Reshaping a minibinder against a bacterial antibiotic biosynthesis monooxygenase

The target is a bacterial antibiotic biosynthesis monooxygenase, or possibly one domain of it: MQALVVEFLIHAPHVSAFEAAIIDNARASREREPGCRQFDVCRDPAAPRRFFLYELYDDEPAVQAHLQSAHFLQMNALTAGWVEKKTVWRYVRVAPG

The starting design is an 87-residue minibinder: MDEERRREAARKYLGAILSSLVDYGQLDVSEEEFDEALDEMADLAEEADPELASAEGLMRALRDMDSPKAQKVFEIAREVVRKRLLQ

The site combines a mostly helical stretch of the target, from Leu67 to Ala80, with strands bearing Leu4, Val6, Lys86, Val88 and Arg90. The binder's first helix lies across both, its third and fourth helices meet the helical stretch, and the loop between those two reaches target Arg32. All structures and binding outcomes here are computed, not measured. Each trial alters the binder and is compared with the reference, the best design so far.

Trial 1 makes Tyr24Gln and Arg78Glu. Tyr24 nestles among target Leu4, Val6, Leu67, Phe72, Lys86 and Val88, while Arg78 hydrogen-bonds to the backbone of target Gln68. Predicted binding is greatly reduced. The variant cannot be placed reliably, so its contacts are unknown, but it probably loses both aromatic packing and a hydrogen bond.

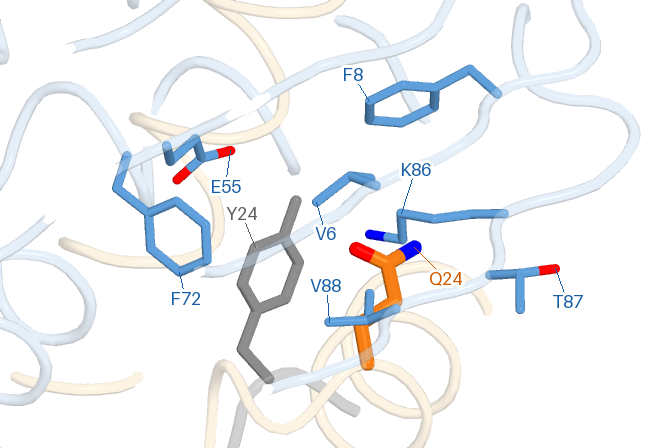
Tyr24Gln, laid onto the reference pose, with the old side chain gray, the new one orange, and target residues including Val6, Phe72 and Lys86 blue. Each close-up shows one of several predicted models, with close polar atoms joined by dashes; the text goes by what most predictions agree on, which may be fewer bonds.

Trial 2 combines Tyr13Arg, Ile17Val and Tyr24His, at residues touching target Ala80, Ala77 and the Phe72 patch respectively. The variant is expected to be a weaker binder. Its pose is uncertain, and the first helix may have given up too much nonpolar surface.

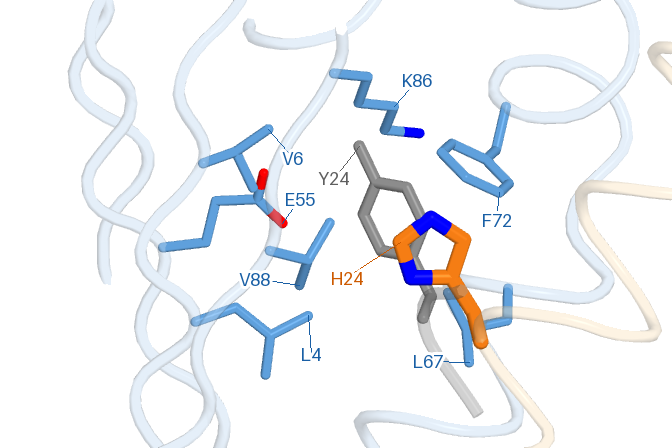
Tyr24His beside target Leu4, Leu67 and Phe72.

Trial 3 makes Ser20Asn, Phe74Val and Arg78Thr. Ser20 hydrogen-bonds to target Asn76 and Lys86, Phe74 rests on target Ala70, Leu73 and Gln74, and Arg78 meets target Gln68. The set is predicted to be severely damaging. No dependable pose emerges, though valine and threonine plausibly fall short of their partners.

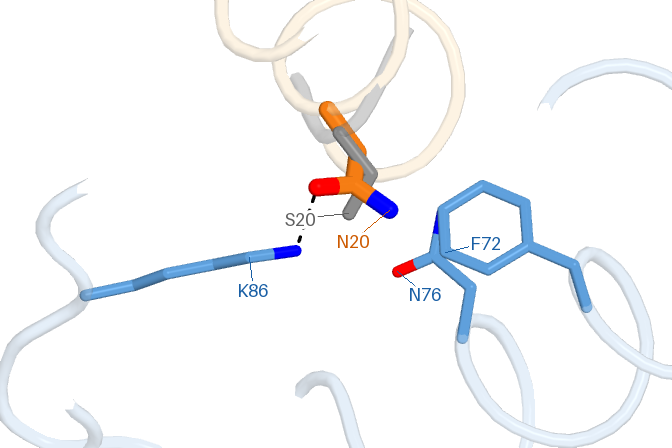
Ser20Asn beside target Phe72, Asn76 and Lys86.

Trial 4 pairs Tyr24Gln, at the target's Phe72 patch, with Asp64Asn, at a loop residue grazing target Gln74. Predicted binding is reduced, and placement is unclear. Polar glutamine seems a poor match for that largely hydrophobic patch.

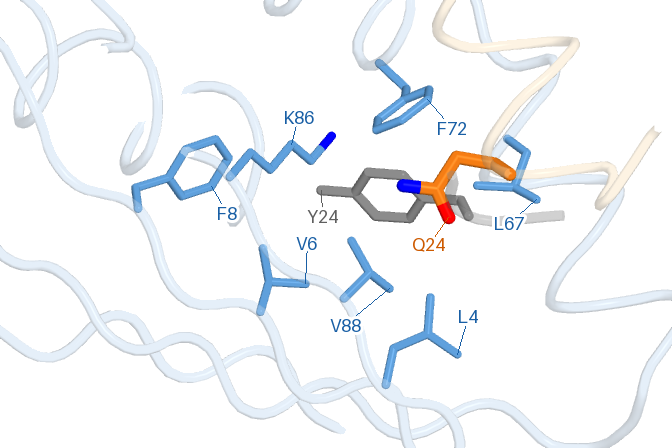
Tyr24Gln beside target Val6, Leu67 and Phe72.

Trial 5 makes Tyr24Leu, Gln26Trp and Arg78His, where the old residues touch the target's Phe72 patch, Arg90 and Gln68. The combination is predicted to be damaging and leaves the pose unsettled. Keeping position 24 hydrophobic is apparently not enough in this company.

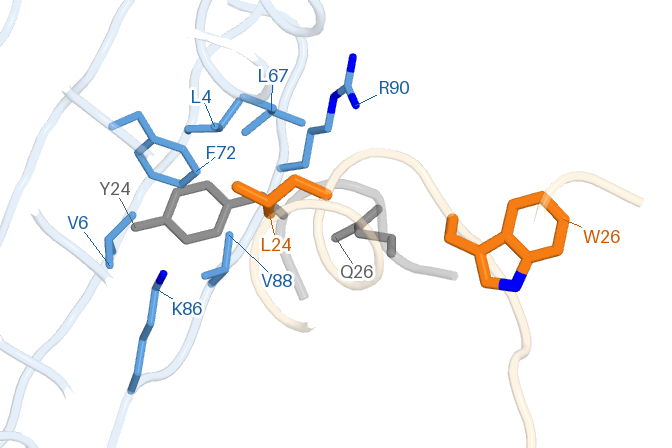
Tyr24Leu and Gln26Trp beside target Leu67, Phe72 and Arg90.

Trial 6 joins Ile17Val and Tyr24His to Met65Pro, whose methionine lies against target Ala70, His71 and Gln74. A weaker binder is expected. With no trustworthy pose the cause stays open, although the first two substitutions also appear in trial 2.

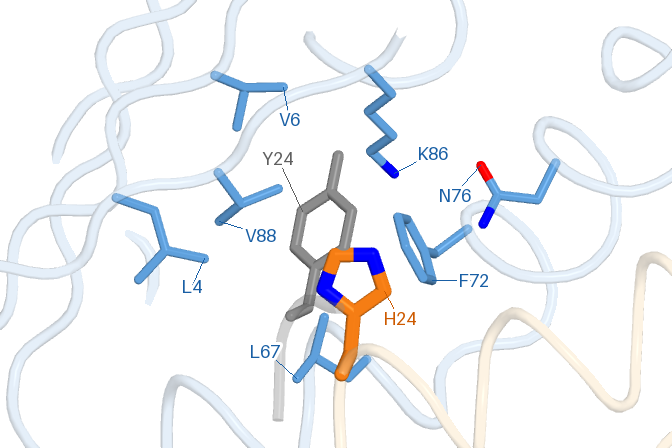
Tyr24His beside target Phe72, Asn76 and Lys86.

Trial 7 makes Tyr24Ala, Met65Gly and Asp66Gly. The first two residues provide the packing already described, and Asp66 forms a salt bridge with target Arg32. Predicted binding is reduced. The pose is unresolved, perhaps because so little side chain remains at these positions.

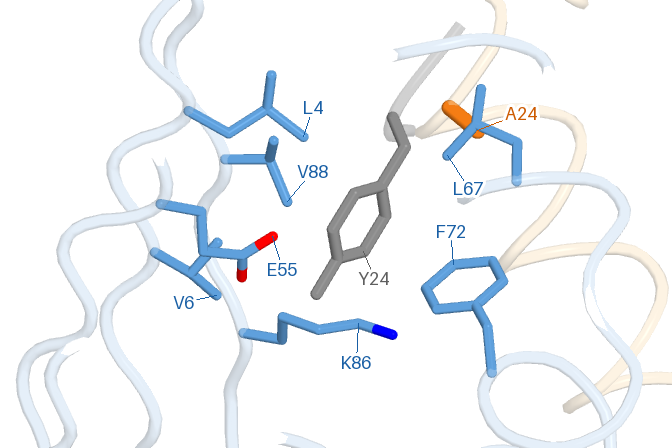
Tyr24Ala, laid onto the reference pose, near target Leu4, Phe72 and Val88.

Trial 8 makes Tyr13Met and Tyr24His, replacing the rings on target Ala80 and the Phe72 patch. Predicted binding is improved, and this variant becomes the reference. Met13 lies against target Ala77 and Leu78, while His24 touches target Leu67 and hydrogen-bonds to target Gln64. Binder Ile17 gains target Leu73, and binder Ser20 loses its bond to target Lys86, suggesting that the helix resettles. His24 also appears in two less favorable variants, so its effect may depend on its companions.

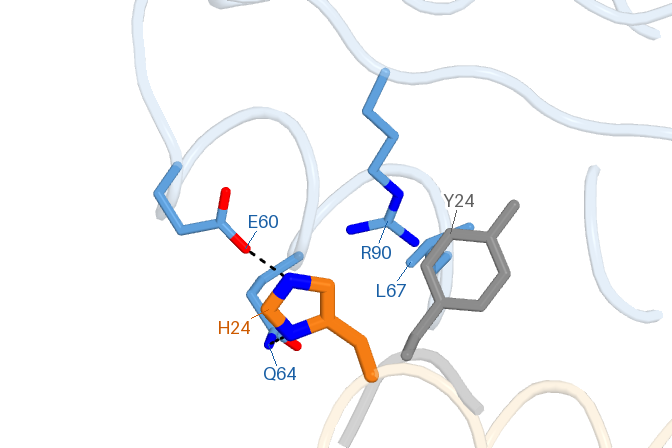
Tyr24His, with the old binder laid onto the new pose, near target Gln64 and Leu67.

Trial 9 makes Ala16Gln, Leu21Ser and Asp64Thr. Ala16 touches target Asn76, Leu21 meets target Gln68 and Leu73, and Asp64 brushes target Gln74. Predicted binding is sharply reduced. No pose is reliable, but crowding at 16 or lost packing at 21 could be responsible.

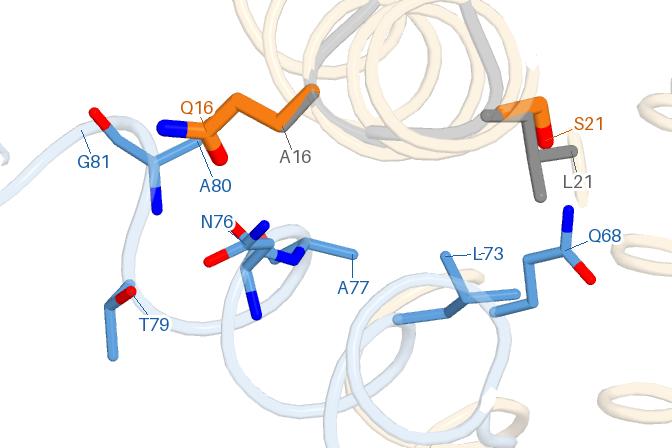
Ala16Gln and Leu21Ser, laid onto the reference pose, near target Gln68, Leu73 and Asn76.

Trial 10 makes Ile17Asp, Met59Ile and Asp66Trp. Ile17 covers target Leu73 and Ala77, Met59 touches target Leu78, and Asp66 pairs with target Arg32. A much weaker binder is expected, with no clear placement. Burying a charge at 17 against nonpolar residues is a likely cost.

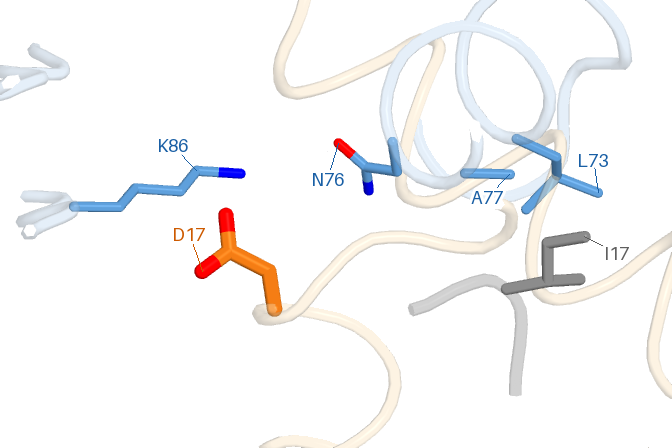
Ile17Asp, laid onto the reference pose, near target Leu73 and Ala77.

Trial 11 makes Ile17Tyr, Leu21Asn and Met65Tyr. The first two residues share target Leu73, and Met65 touches target Arg32, Ala70, His71 and Gln74. The set is predicted to be highly damaging. The pose is uncertain; bulky rings and a polar amide may fit poorly where aliphatic chains sat.

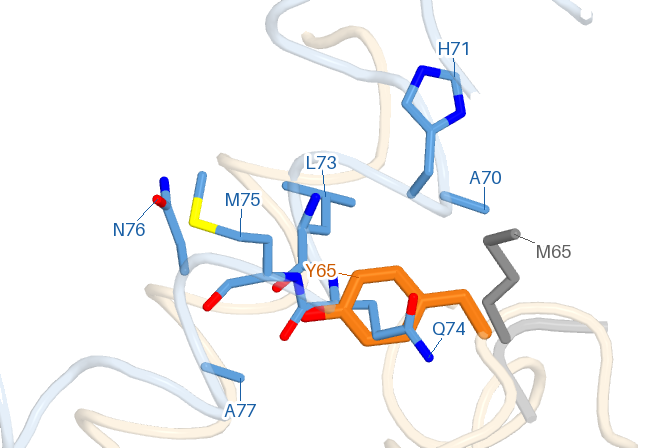
Met65Tyr, laid onto the reference pose, near target Ala70, His71 and Gln74.

Trial 12 makes Leu21Glu, Asp66Glu and Phe74Tyr, altering two contacts with target Leu73 and the salt bridge to target Arg32. Predicted binding is greatly reduced. The new contacts are unknown, but added polarity around that leucine is a reasonable suspect.

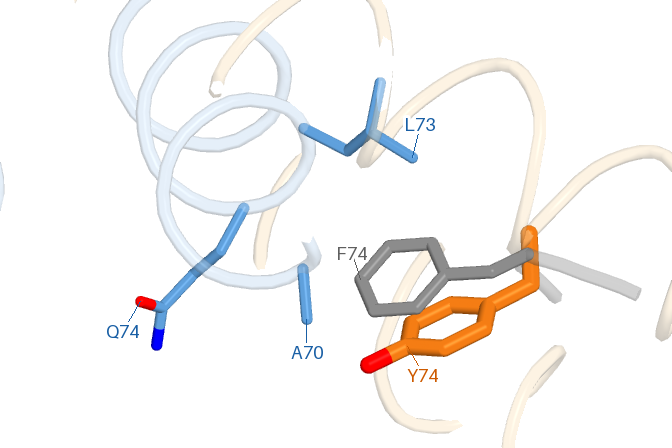
Phe74Tyr, laid onto the reference pose, near target Ala70, Leu73 and Gln74.

Trial 13 makes Lys12Glu, His24Phe and Met65Pro. Lys12 touches target Ala80, His24 bonds to target Gln64, and Met65 sits by target His71. Predicted binding is essentially unchanged, so the reference stays. Glu12 keeps its contact, Phe24 meets target Gln64 and Gln68 without a hydrogen bond, and Pro65 loses only target Arg32. Retained packing may explain the tolerance.

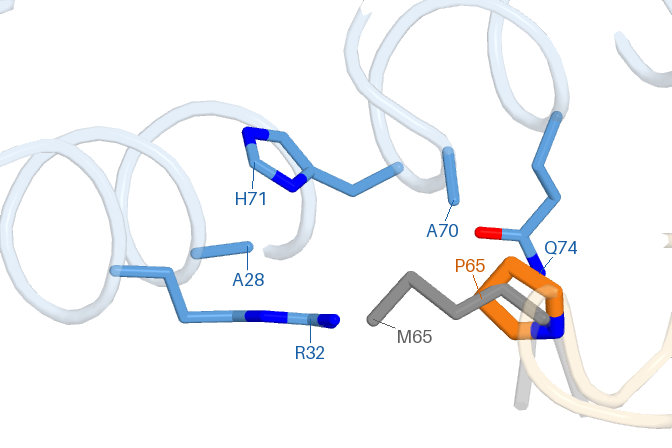
Met65Pro beside target Arg32, Ala70, His71 and Gln74.

Trial 14 makes Gln26Leu, Met65Pro and Asp66Tyr. Gln26 now lacks a consistent partner, while Met65 and Asp66 both reach target Arg32. The set is predicted to be strongly advantageous and becomes the reference. Tyr66 trades the salt bridge for packing against target Arg32 and Ala70 and a hydrogen bond to target His71, while Leu26 makes no lasting contact. Proline may stiffen the loop that presents the ring, but no substitution is tested alone.

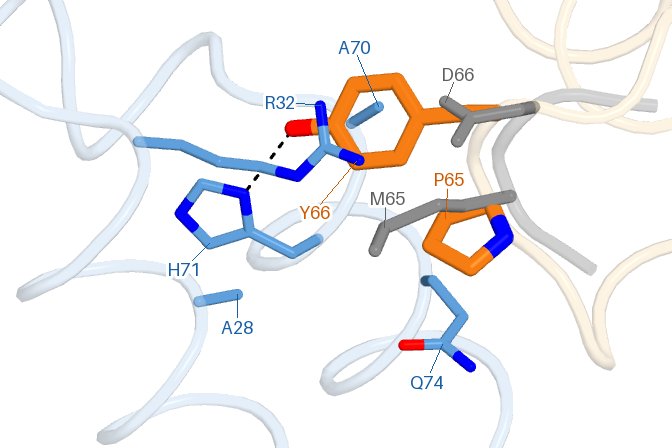
Met65Pro and Asp66Tyr beside target Arg32, Ala70 and His71.

Trial 15 makes Lys12Leu, Pro50Glu and Leu62Ile. Lys12 touches target Ala80 and Gly81, Pro50 has no regular partner, and the backbone of Leu62 bonds to target Gln74. Predicted binding is reduced. Leu12 loses hold of the target and Ile62 touches target Gln74 without the bond; either loss could matter.

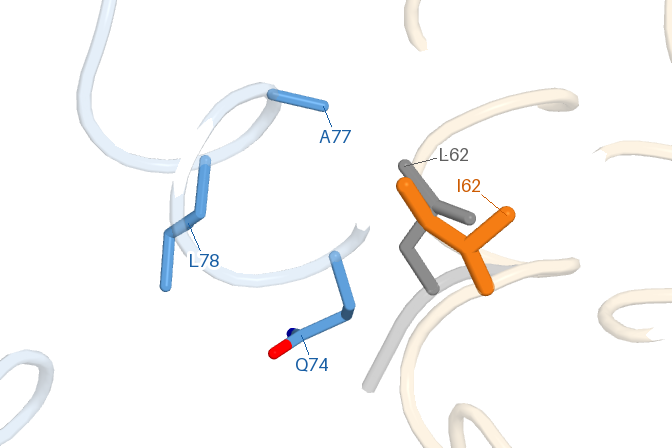
Leu62Ile beside target Gln74, Ala77 and Leu78.

Trial 16 makes His24Ile, Pro65Phe and Arg78Gln. His24 now bonds to target Gln64 and Gln68, Pro65 rests on target Ala70, His71 and Gln74, and Arg78 bonds to target Gln68. The variant is expected to be a far weaker binder. It has no credible pose, possibly reflecting lost hydrogen bonds or a crowded loop.

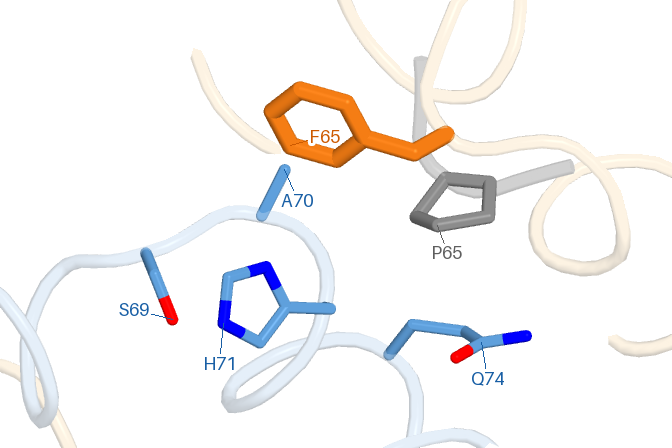
Pro65Phe, laid onto the reference pose, near target Ala70, His71 and Gln74.

Trial 17 again makes Pro50Glu and Leu62Ile, now with Leu21Phe, whose leucine contacts target Leu73. Predicted binding is improved, and all three enter the reference. Phe21 stays on target Leu73, Glu50 has no consistent contact, and Ile62 keeps its backbone bond while pressing against target Gln74 and Leu78. Comparison with trial 15 suggests that the larger ring, the retention of Lys12, or both make the difference.

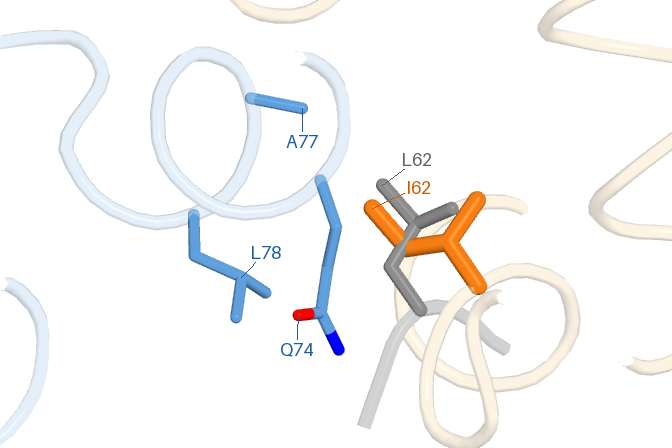
Leu62Ile with target Gln74, Ala77 and Leu78.

Trial 18 makes Met13Tyr, Asp49Ser and Tyr66Asp. Met13 touches target Ala77, Asp49 has no regular partner, and Tyr66 engages target Arg32, Ala70 and His71. The set is predicted to be tolerated, with about the same binding, and the reference stands. Tyr13 returns to target Ala80 and Asp66 restores the salt bridge. Tyr66 thus seems dispensable here, a caution against crediting it alone for trial 14.

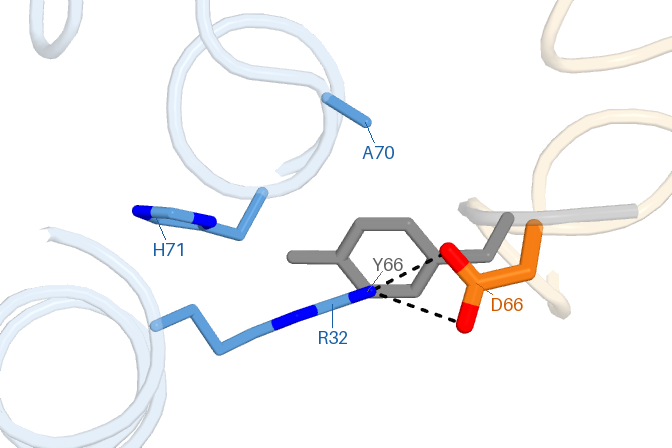
Tyr66Asp beside target Arg32, Ala70 and His71.

Trial 19 makes Pro65Gly, Phe74Tyr and Arg78Tyr. Pro65 and Phe74 share target Ala70 and Gln74, and Arg78 holds the backbone of target Gln68. Predicted binding is severely reduced, with placement in doubt. A looser loop, a buried hydroxyl or a lost hydrogen bond could each contribute.

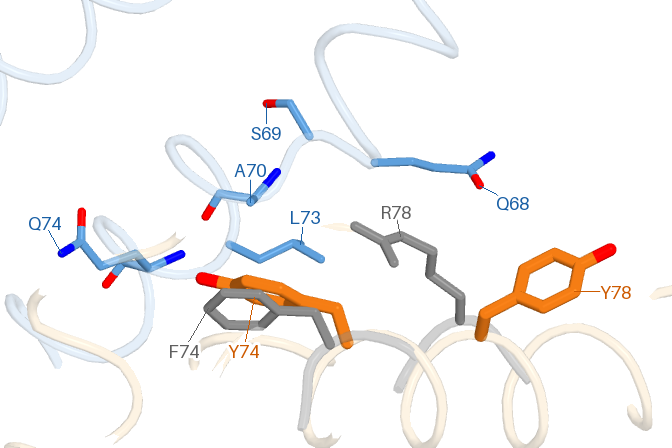
Phe74Tyr and Arg78Tyr, laid onto the reference pose, near target Gln68, Ala70 and Leu73.

The best design is that of trial 17, expected to be a much stronger binder than the start. It carries Tyr13Met, Leu21Phe, Tyr24His, Gln26Leu, Pro50Glu, Leu62Ile, Met65Pro and Asp66Tyr: MDEERRREAARKMLGAILSSFVDHGLLDVSEEEFDEALDEMADLAEEADEELASAEGLMRAIRDPYSPKAQKVFEIAREVVRKRLLQ

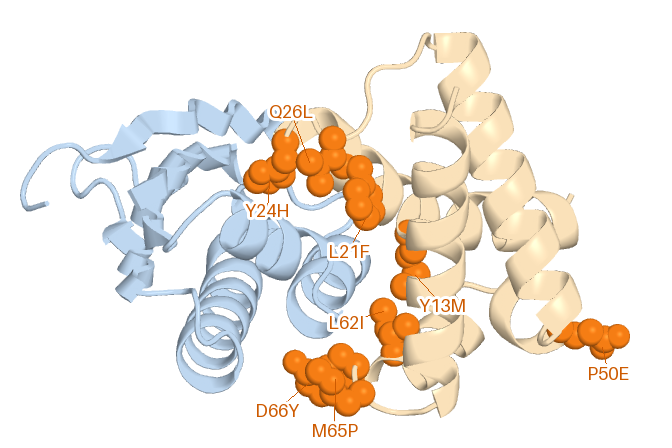
The final complex, with the target pale blue, the binder pale orange and the substituted side chains as orange spheres.

In this confidently modelled complex, binder His24 occupies the original tyrosine's patch and bonds to target Lys86, while binder Leu26 reaches target Gln64 and Leu67.

The predictions favor nonpolar cover for the target's helical face: binder Ile17, Phe21 and Phe74 around target Leu73, Met13 on target Ala77, and Met59 and Ile62 on target Leu78. They also favor small residues at binder positions 16 and 20, a ring at 24, proline or methionine at 65, tyrosine or aspartate at 66 facing target Arg32, and arginine at 78 to reach the backbone of target Gln68. They disfavor polar or charged residues at 17 and 21, nonaromatic residues at 24, glycine at 65, and replacement of Phe74 or Arg78, although each of these warnings rests on substitutions made in combination.